# A minibinder on the strands, loop and helix of a YdeI/OmpD-associated protein

The surface covered by this binder ran from a set of β-strands, across a polar loop, to the start of a helix. The strands displayed nonpolar side chains among charged ones, while the loop and helix offered serines, arginines and exposed backbone. The target was a Bacteroidota protein annotated as Bacteriocin-protection, YdeI or OmpD-Associated, and the sequence used may be one domain of it.

Target sequence: MEVKDGRPAIYCKTRKEWRKWLNENCETEKSIWLILHKKNSTKACVSLIEATEEAVCFGWIDSLCKKRDEESYYLTFTLRNPKRSNWSDRNIERAERMIEQGLMTGHGLKFIEIAKEKGKWKET

Starting minibinder, 94 residues: GEPMTRDRRILFLDFVQDAKENYIVRDPEVKKVKKKWIDEMLAATSAEEALAILNKYKAILKRDYPGNKDAEDLIFFFQYILYRVFGIGKEKLQ

Backbone model:
């Protein structure tokens, strides 16, 4: 397993592989480096859009980013901090699309309910 | 420059605050630069201002710490922030 700055870095060829990792690990892990490939790479990889969509389904959000090589980078995905994390309109819209598409999980819904209770969820 | 929309400001400040709290820089001289960079970014009110701040600190780090891995990583991260929030520099992550 690849390691970056002392933490695991994983590569997901598909959206399904990334969702599987989140489903198995979202409650026990606090963060992970996801290796993403730039558009100019020939290597199959979950896209940034897909990765952020799946993350919201499990209460996770993208965070820190570091260069890996000329064709790839590391992106941290981390559990949302309900005390600090605000919900942008883009993040709300993403979550609503995931609910509508049947992809949202109970893990993600917990964070949405917390946002609503704290007045951080805006009506669309 | 036009002030950030509310949506962009929320997203921008989340990323910059996360960088402040969680982005570890080991080189003590680059850490001092990071602190100043973060303080200026937290005060930015527009995409144009954020881009000017990026270009300022990118120039400083490239001049004073050429080849420094912490500096290169920090520049890459702020380029990612500007792309994610404002769509600036899409070619760097495509």
């Amino acid at each position: 397993m690849e390691v970056k700055d002392g933490r695991p870095a994983i590569y997901c060829k598909t959206r399904k592989e990334w969702r599987k990792w989140l489903n198995e690990n979202c409650e026990t892990e606090k963060s992970i480096w996801l290796i993403l490939h730039k558009k100019n790479s020939t290597k199959a990889c979950v896209s940034l859009i897909e990765a952020t969509e799946e993350a919201v389904c499990f209460g996770w959000i993208d965070s820190l980013c570091k260069k890996r090589d000329e064709e790839s980078y590391y992106l941290t995905f981390t559990l949302r901090n309900p005390k600090r994390s605000n919900w942008s309109d883009r993040n709300i819209e993403r979550a609503e699309r995931m609910i509508e598409q049947g992809l949202m999980t109970g893990h993600g819904l917990k964070f949405i309910e917390i946002a609503k209770e704290k007045g951080k969820w805006k009506e669309t | 420059g036009e002030p950030m929309t509310r949506d962009r400001r929320i997203l921008f400040l989340d990323f910059v605050q996360d960088a402040k709290e969680n982005y570890i820089v080991r080189d003590p001289e680059v850490k001092k630069v990071k602190k100043k960079w973060i303080d200026e970014m937290l005060a930015a009110t527009s995409a144009e201002e954020a881009l000017a701040i990026l270009n300022k600190y990118k120039a400083i780090l490239k001049r004073d710490y050429p080849g420094n891995k912490d500096a290169e990583d920090l520049i890459f991260f702020f380029q990612y922030i500007l792309y994610r929030v404002f769509g600036i520099g899409k070619e760097k992550l495509q």

Every structure and binding outcome described here was computed, and none was measured.

In the starting model, the binder's first helix lay along the target's loop and reached target R90. Its fourth helix crossed the strands around target C65, and its C-terminal tail approached target K38, K39 and Y73. Each variant carried a single replacement in the binder and was compared with the incumbent, the best design up to that point.

## The first helix beside target R90

D7E probably left the binder holding the target less tightly. Binder D7 had formed a salt bridge with target R90 and hydrogen bonds to the backbone of target D89 and R90. Glutamate lost these and remained near the like charge of target D89. Since the replacement conserved charge, the likely fault was reach: one extra methylene can carry a carboxylate past its partners. The starting design remained the incumbent.

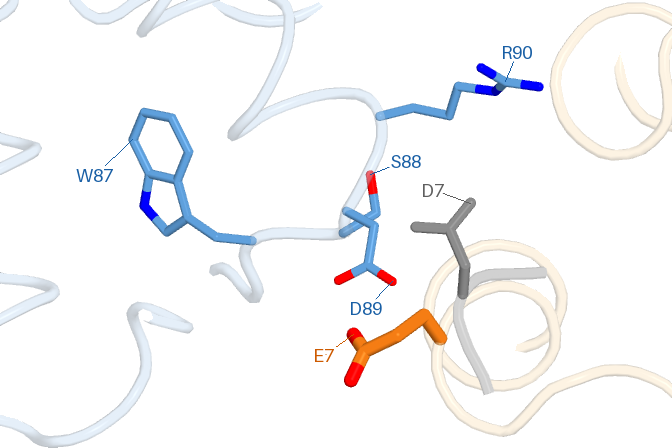
D7E beside target W87, S88, D89 and R90, with the old side chain in gray, the new one in orange and target residues in blue. Here and below, any dashes link polar atoms that lie close in one sampled model; a bond that most other predictions lack is treated as absent in the text.

Against the incumbent, R8Q was predicted to make a better binder. Binder R8 had placed a positive charge close to target R90, whereas the neutral glutamine only grazed it. Binder D7 and L11 now rested against that arginine, and L11 also met target S88. Relief of repulsion plausibly let these neighbours settle closer. R8Q was carried forward.

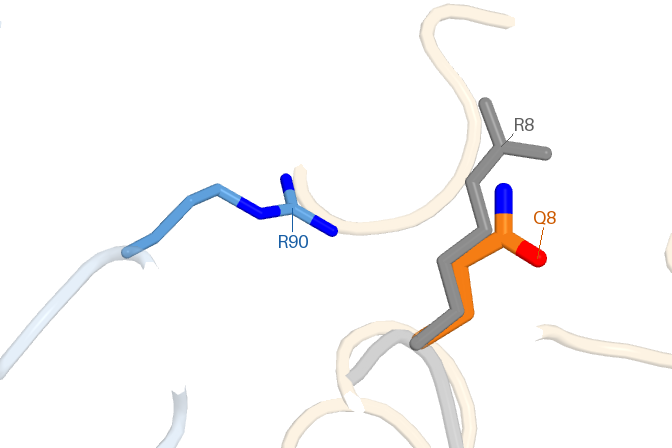
R8Q beside target R90.

## The fourth helix and tail on the strands

Predicted binding strength for the F76R variant was far lower than for the incumbent. The ring of binder F76 had lain against target C65, K66, K67 and Y73. With arginine there, the binder adopted a different pose, and the new side chain ended up near the like charge of target R90. A cation was probably a poor substitute for a ring on a patch flanked by lysines. F76 was retained.

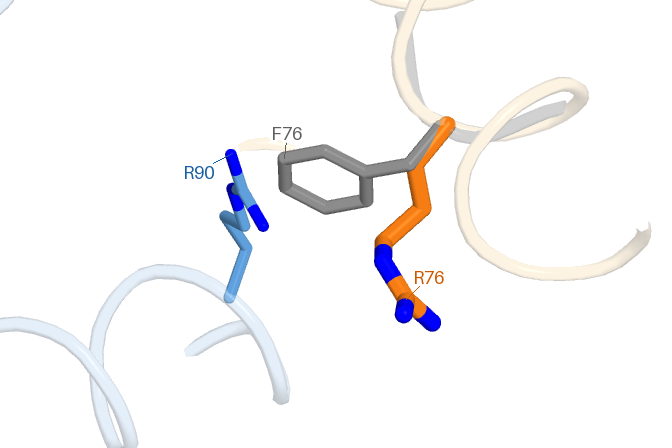
F76R with target R90, the two binders superimposed.

L93Q, when compared with the incumbent, produced about equivalent binding in the prediction. Binder L93 had leaned on target Y73. Glutamine gave up that contact and merely brushed target K39, while binder Q94 gained a hydrogen bond to the backbone of target H37. Either the leucine contributed little or the new bond offset its loss. The replacement was not kept.

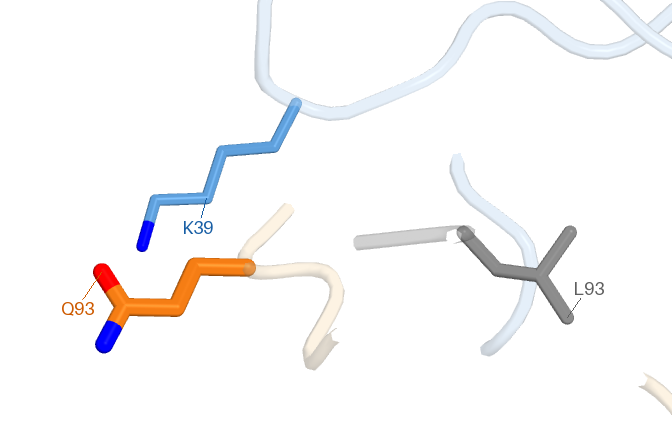
L93Q with target K39, the two binders superimposed.

The computed outcome of L93F was a large stabilization of the complex. Like leucine, phenylalanine lay against target Y73, but its backbone also formed a hydrogen bond to that residue. Elsewhere, binder Y83 gained contact with target L48. Given that leucine and glutamine had fared alike, the broad aromatic face may have seated the tail in a way neither could. The incumbent became R8Q/L93F.

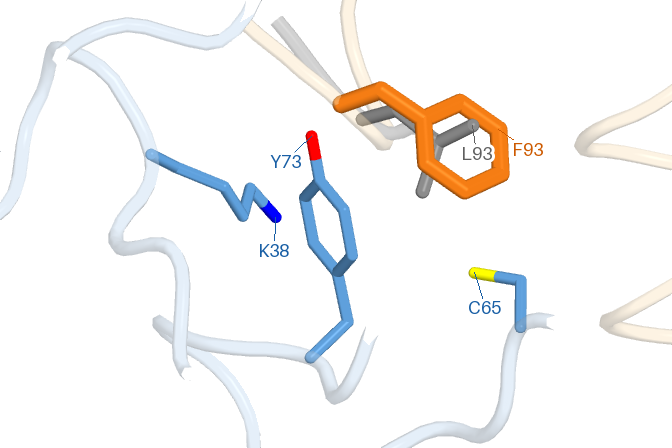
L93F among target K38, C65 and Y73.

F77H was expected to leave the binder gripping the target more tightly. Binder F77 had covered target S63, L64 and C65. Histidine kept the contact with L64 and added a hydrogen bond to the backbone of C65, which suggested that a ring with a polar nitrogen suited this exposed stretch of strand. Farther away, binder D14 gained a hydrogen bond to the backbone of target N86 and binder E21 a salt bridge with target R84, while binder F15 lost touch with target S63. F77H joined the incumbent.

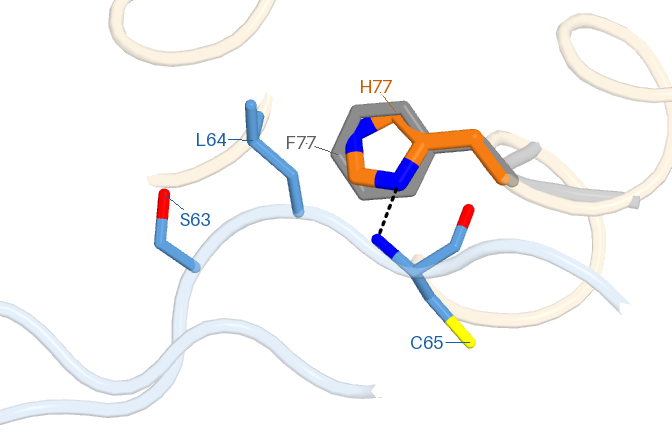
F77H along target S63, L64 and C65.

## The polar loop and the rim

Modelled binding strength for the D14E variant seemed level with the incumbent. Binder D14 had formed hydrogen bonds to target S85 and the backbone of target N86. Glutamate kept the backbone bond and exchanged the other for packing against N86. This site apparently accommodated the extra length that position 7 had not. D14 stayed.

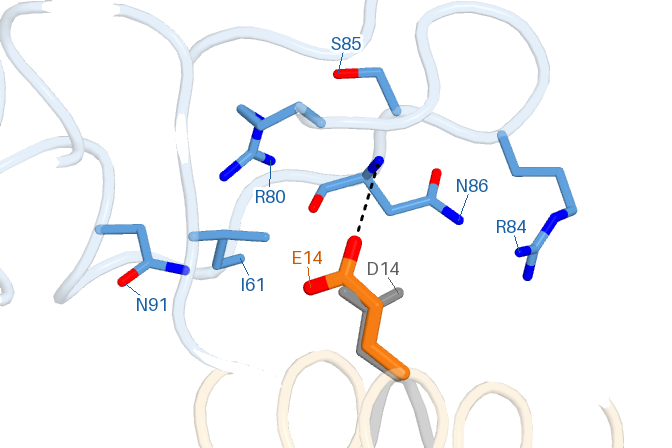
D14E with nearby target residues, including R84, S85 and N86.

E91I in the binder's tail gave predicted binding equivalent to the incumbent's. Glutamate had scarcely reached target K38. Isoleucine packed against it, as did binder F76, and binder K92 formed a backbone-to-backbone hydrogen bond with target K39. However, binder R84 came close to the like charge of target R90, which may have cancelled any gain. The variant was set aside.

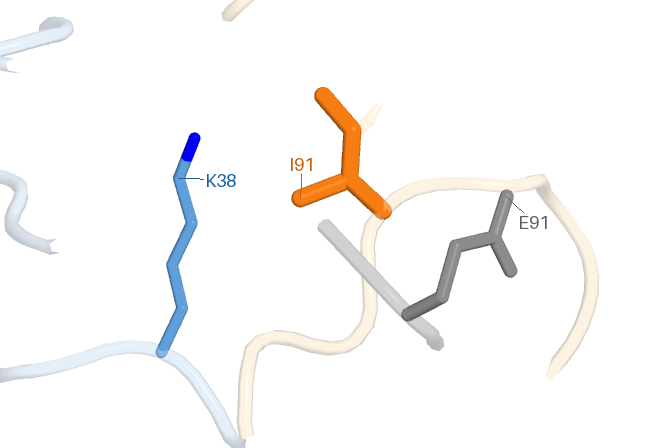
E91I beside target K38.

The modelled outcome of Y23R was a complex of essentially unchanged stability. Binder Y23, in a loop, had rested on target L64 and K66, whereas arginine found no lasting partner. Binder D14 also lost its hydrogen bonds to the target's loop. In possible compensation, binder I24 took up contact with target L64, and binder D73 formed a salt bridge with target K66. The incumbent stood.

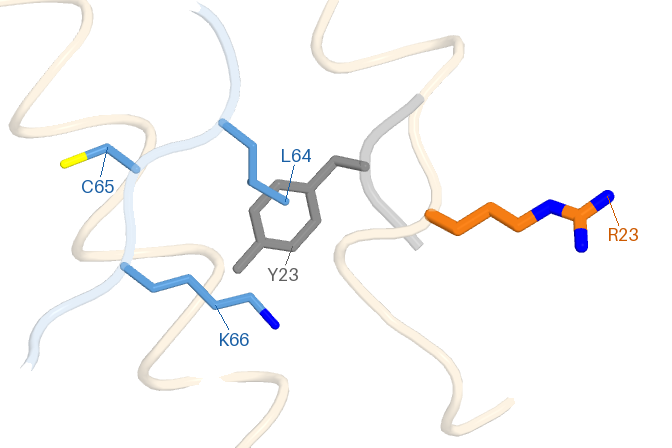
Y23R near target L64, C65 and K66.

## Around target D62 and the adjoining loop

Y80F probably left the binder holding the target just as tightly, according to the prediction. Binder Y80, on the fourth helix, had lain against target C65 and L75 and formed a hydrogen bond with target D62. Phenylalanine preserved the packing without the bond, implying that the hydroxyl added little. Exposed hydrogen bonds often yield small gains because water can satisfy the same groups. Y80 was kept.

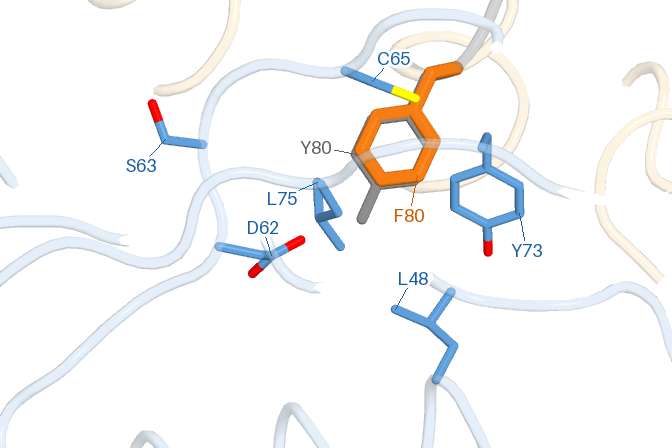
Y80F among target residues including D62, C65 and L75.

Against the incumbent, D14N was predicted to leave the binder about as good as before. Asparagine retained the hydrogen bond to the backbone of target N86 and touched target S85 without bonding to it. Binder L11 lost its contact with target R90. A negative charge thus seemed unnecessary at position 14, and the replacement was not adopted.

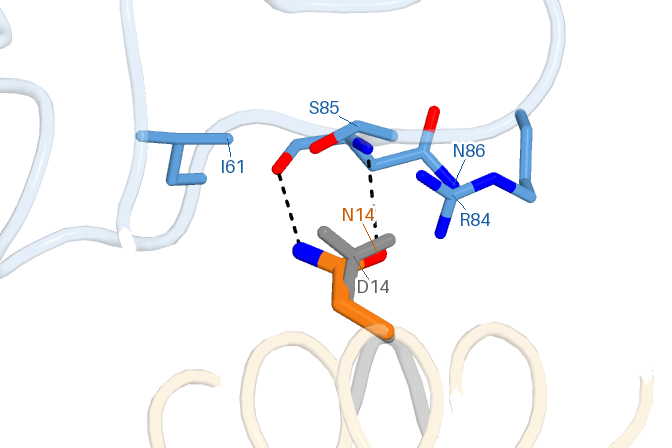
D14N beside target I61, R84, S85 and N86.

Computed binding strength for the Y80E variant fell far below that of the incumbent. Glutamate still touched target C65 but lost the tyrosine's contacts with target L75 and D62. The pose shifted, and binder I10 and D14 lost contacts with the target's loop. The probable cause was the exchange of a ring for a carboxylate on a nonpolar patch next to an aspartate. The incumbent was unchanged.

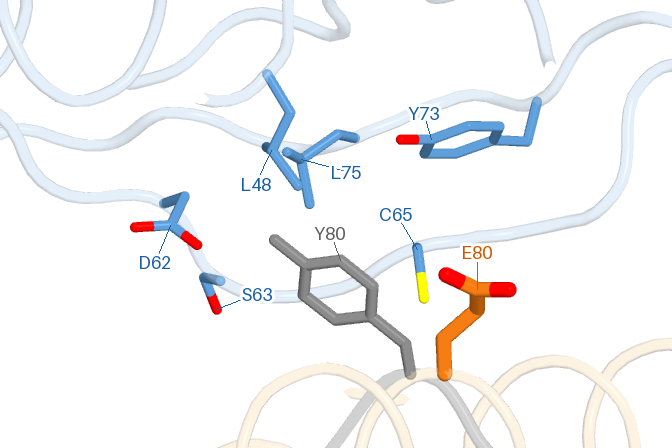
Y80E among target residues including D62, C65 and L75.

## Charged target residues from rim to centre

Q17E in the first helix, when compared with the incumbent, produced much the same predicted binding. Binder Q17 had lain against target R84. Glutamate hardly met that arginine and formed no salt bridge, and binder D14 lost its bond to target S85. Target R84 was already paired with binder D18 and E21, so another acid may have had little to offer. Q17 remained.

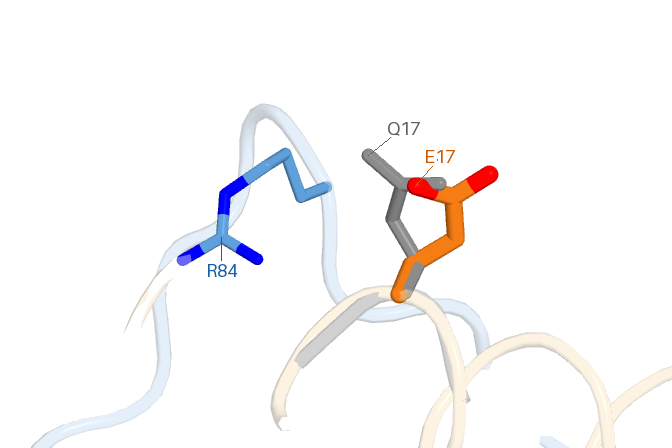
Q17E beside target R84.

The predicted outcome of R26F was no appreciable change in the stability of the complex. Binder R26, in a loop, had made only glancing contact with target D5. Phenylalanine settled against that aspartate, and binder D73 gained a salt bridge with target K4. The contacts alone did not explain why these additions brought no benefit. R26F was not carried forward.

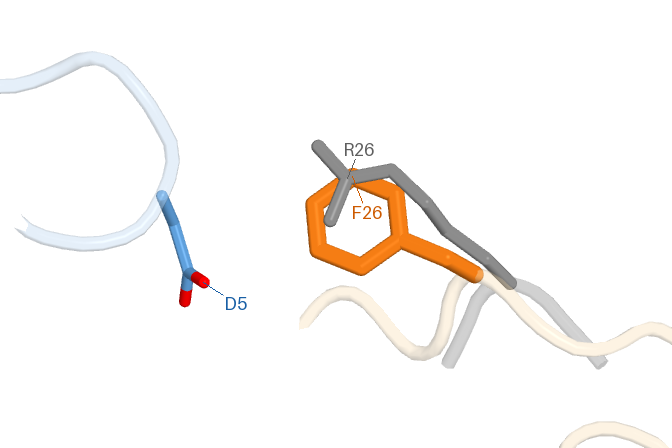
R26F beside target D5.

F15K was expected to leave the binder attached about as tightly as the incumbent. Binder F15 had pressed against target D62, and lysine instead formed a salt bridge with it and a hydrogen bond to its backbone. Binder D14 lost its bond to target S85. The new polar contacts may have just repaid the lost packing and the cost of stripping water from the charges. F15 was retained.

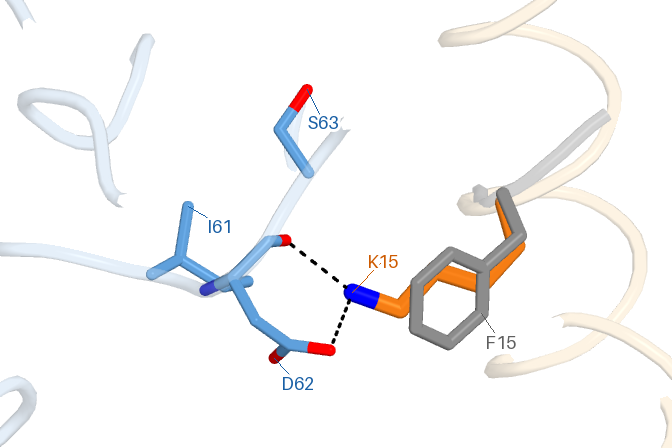
F15K along target I61, D62 and S63.

Against the incumbent, Y80K was predicted to make a far poorer binder. Lysine formed a salt bridge with target D62, but the tyrosine's packing against target C65 and L75 disappeared, and the binder took up another pose. With both charges faring badly here and phenylalanine tolerated, the uncharged ring appeared to be what mattered. Y80 stayed in place.

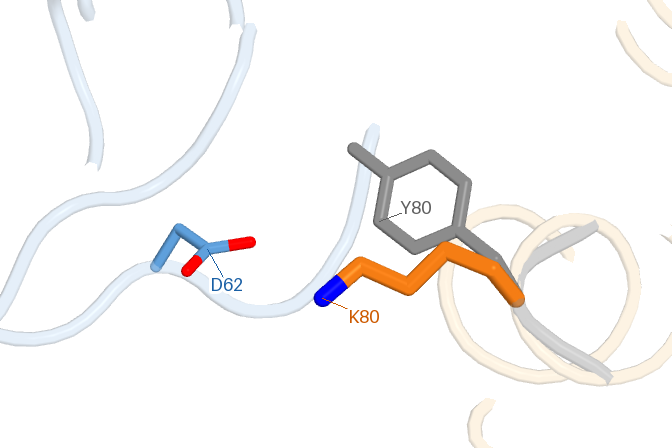
Y80K with target D62, the two binders superimposed.

## The interface as a whole

The best design of the series was R8Q/F77H/L93F. It was predicted to bind far better than the start, and its interface was modelled with confidence.

Final sequence: GEPMTRDQRILFLDFVQDAKENYIVRDPEVKKVKKKWIDEMLAATSAEEALAILNKYKAILKRDYPGNKDAEDLIFHFQYILYRVFGIGKEKFQ

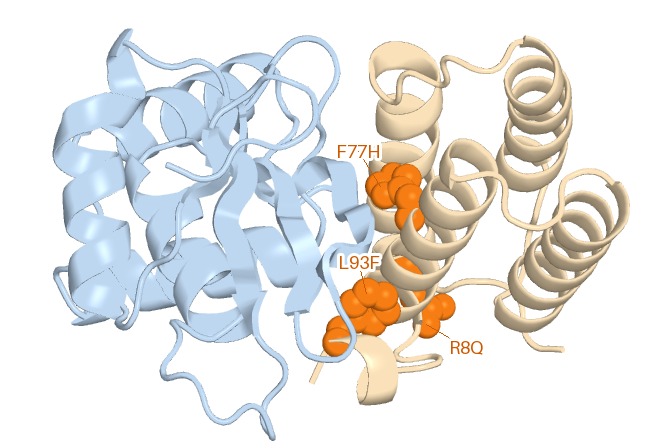
The whole final complex, with the target in pale blue, the binder in pale orange and the side chains that differ from the start as orange spheres.

On the target's strands, the predictions favored rings: binder F76 against target C65, K66, K67 and Y73, tyrosine or phenylalanine at binder position 80 over target C65 and L75, and binder F93 against target Y73. At binder position 77 they preferred histidine, which could both pack and bond to the strand's backbone. Beside target R90, they favored the short acid D7 and a neutral glutamine at binder position 8.

Binder positions 14, 15, 17, 23, 26 and 91 tolerated the replacements tried, but new contacts there brought no predicted gain. The changes to avoid, by these predictions, were lengthening the acid at position 7, facing target R90 with a positive charge at position 8 and, above all, trading the rings at positions 76 or 80 for charged side chains, even where a salt bridge could form.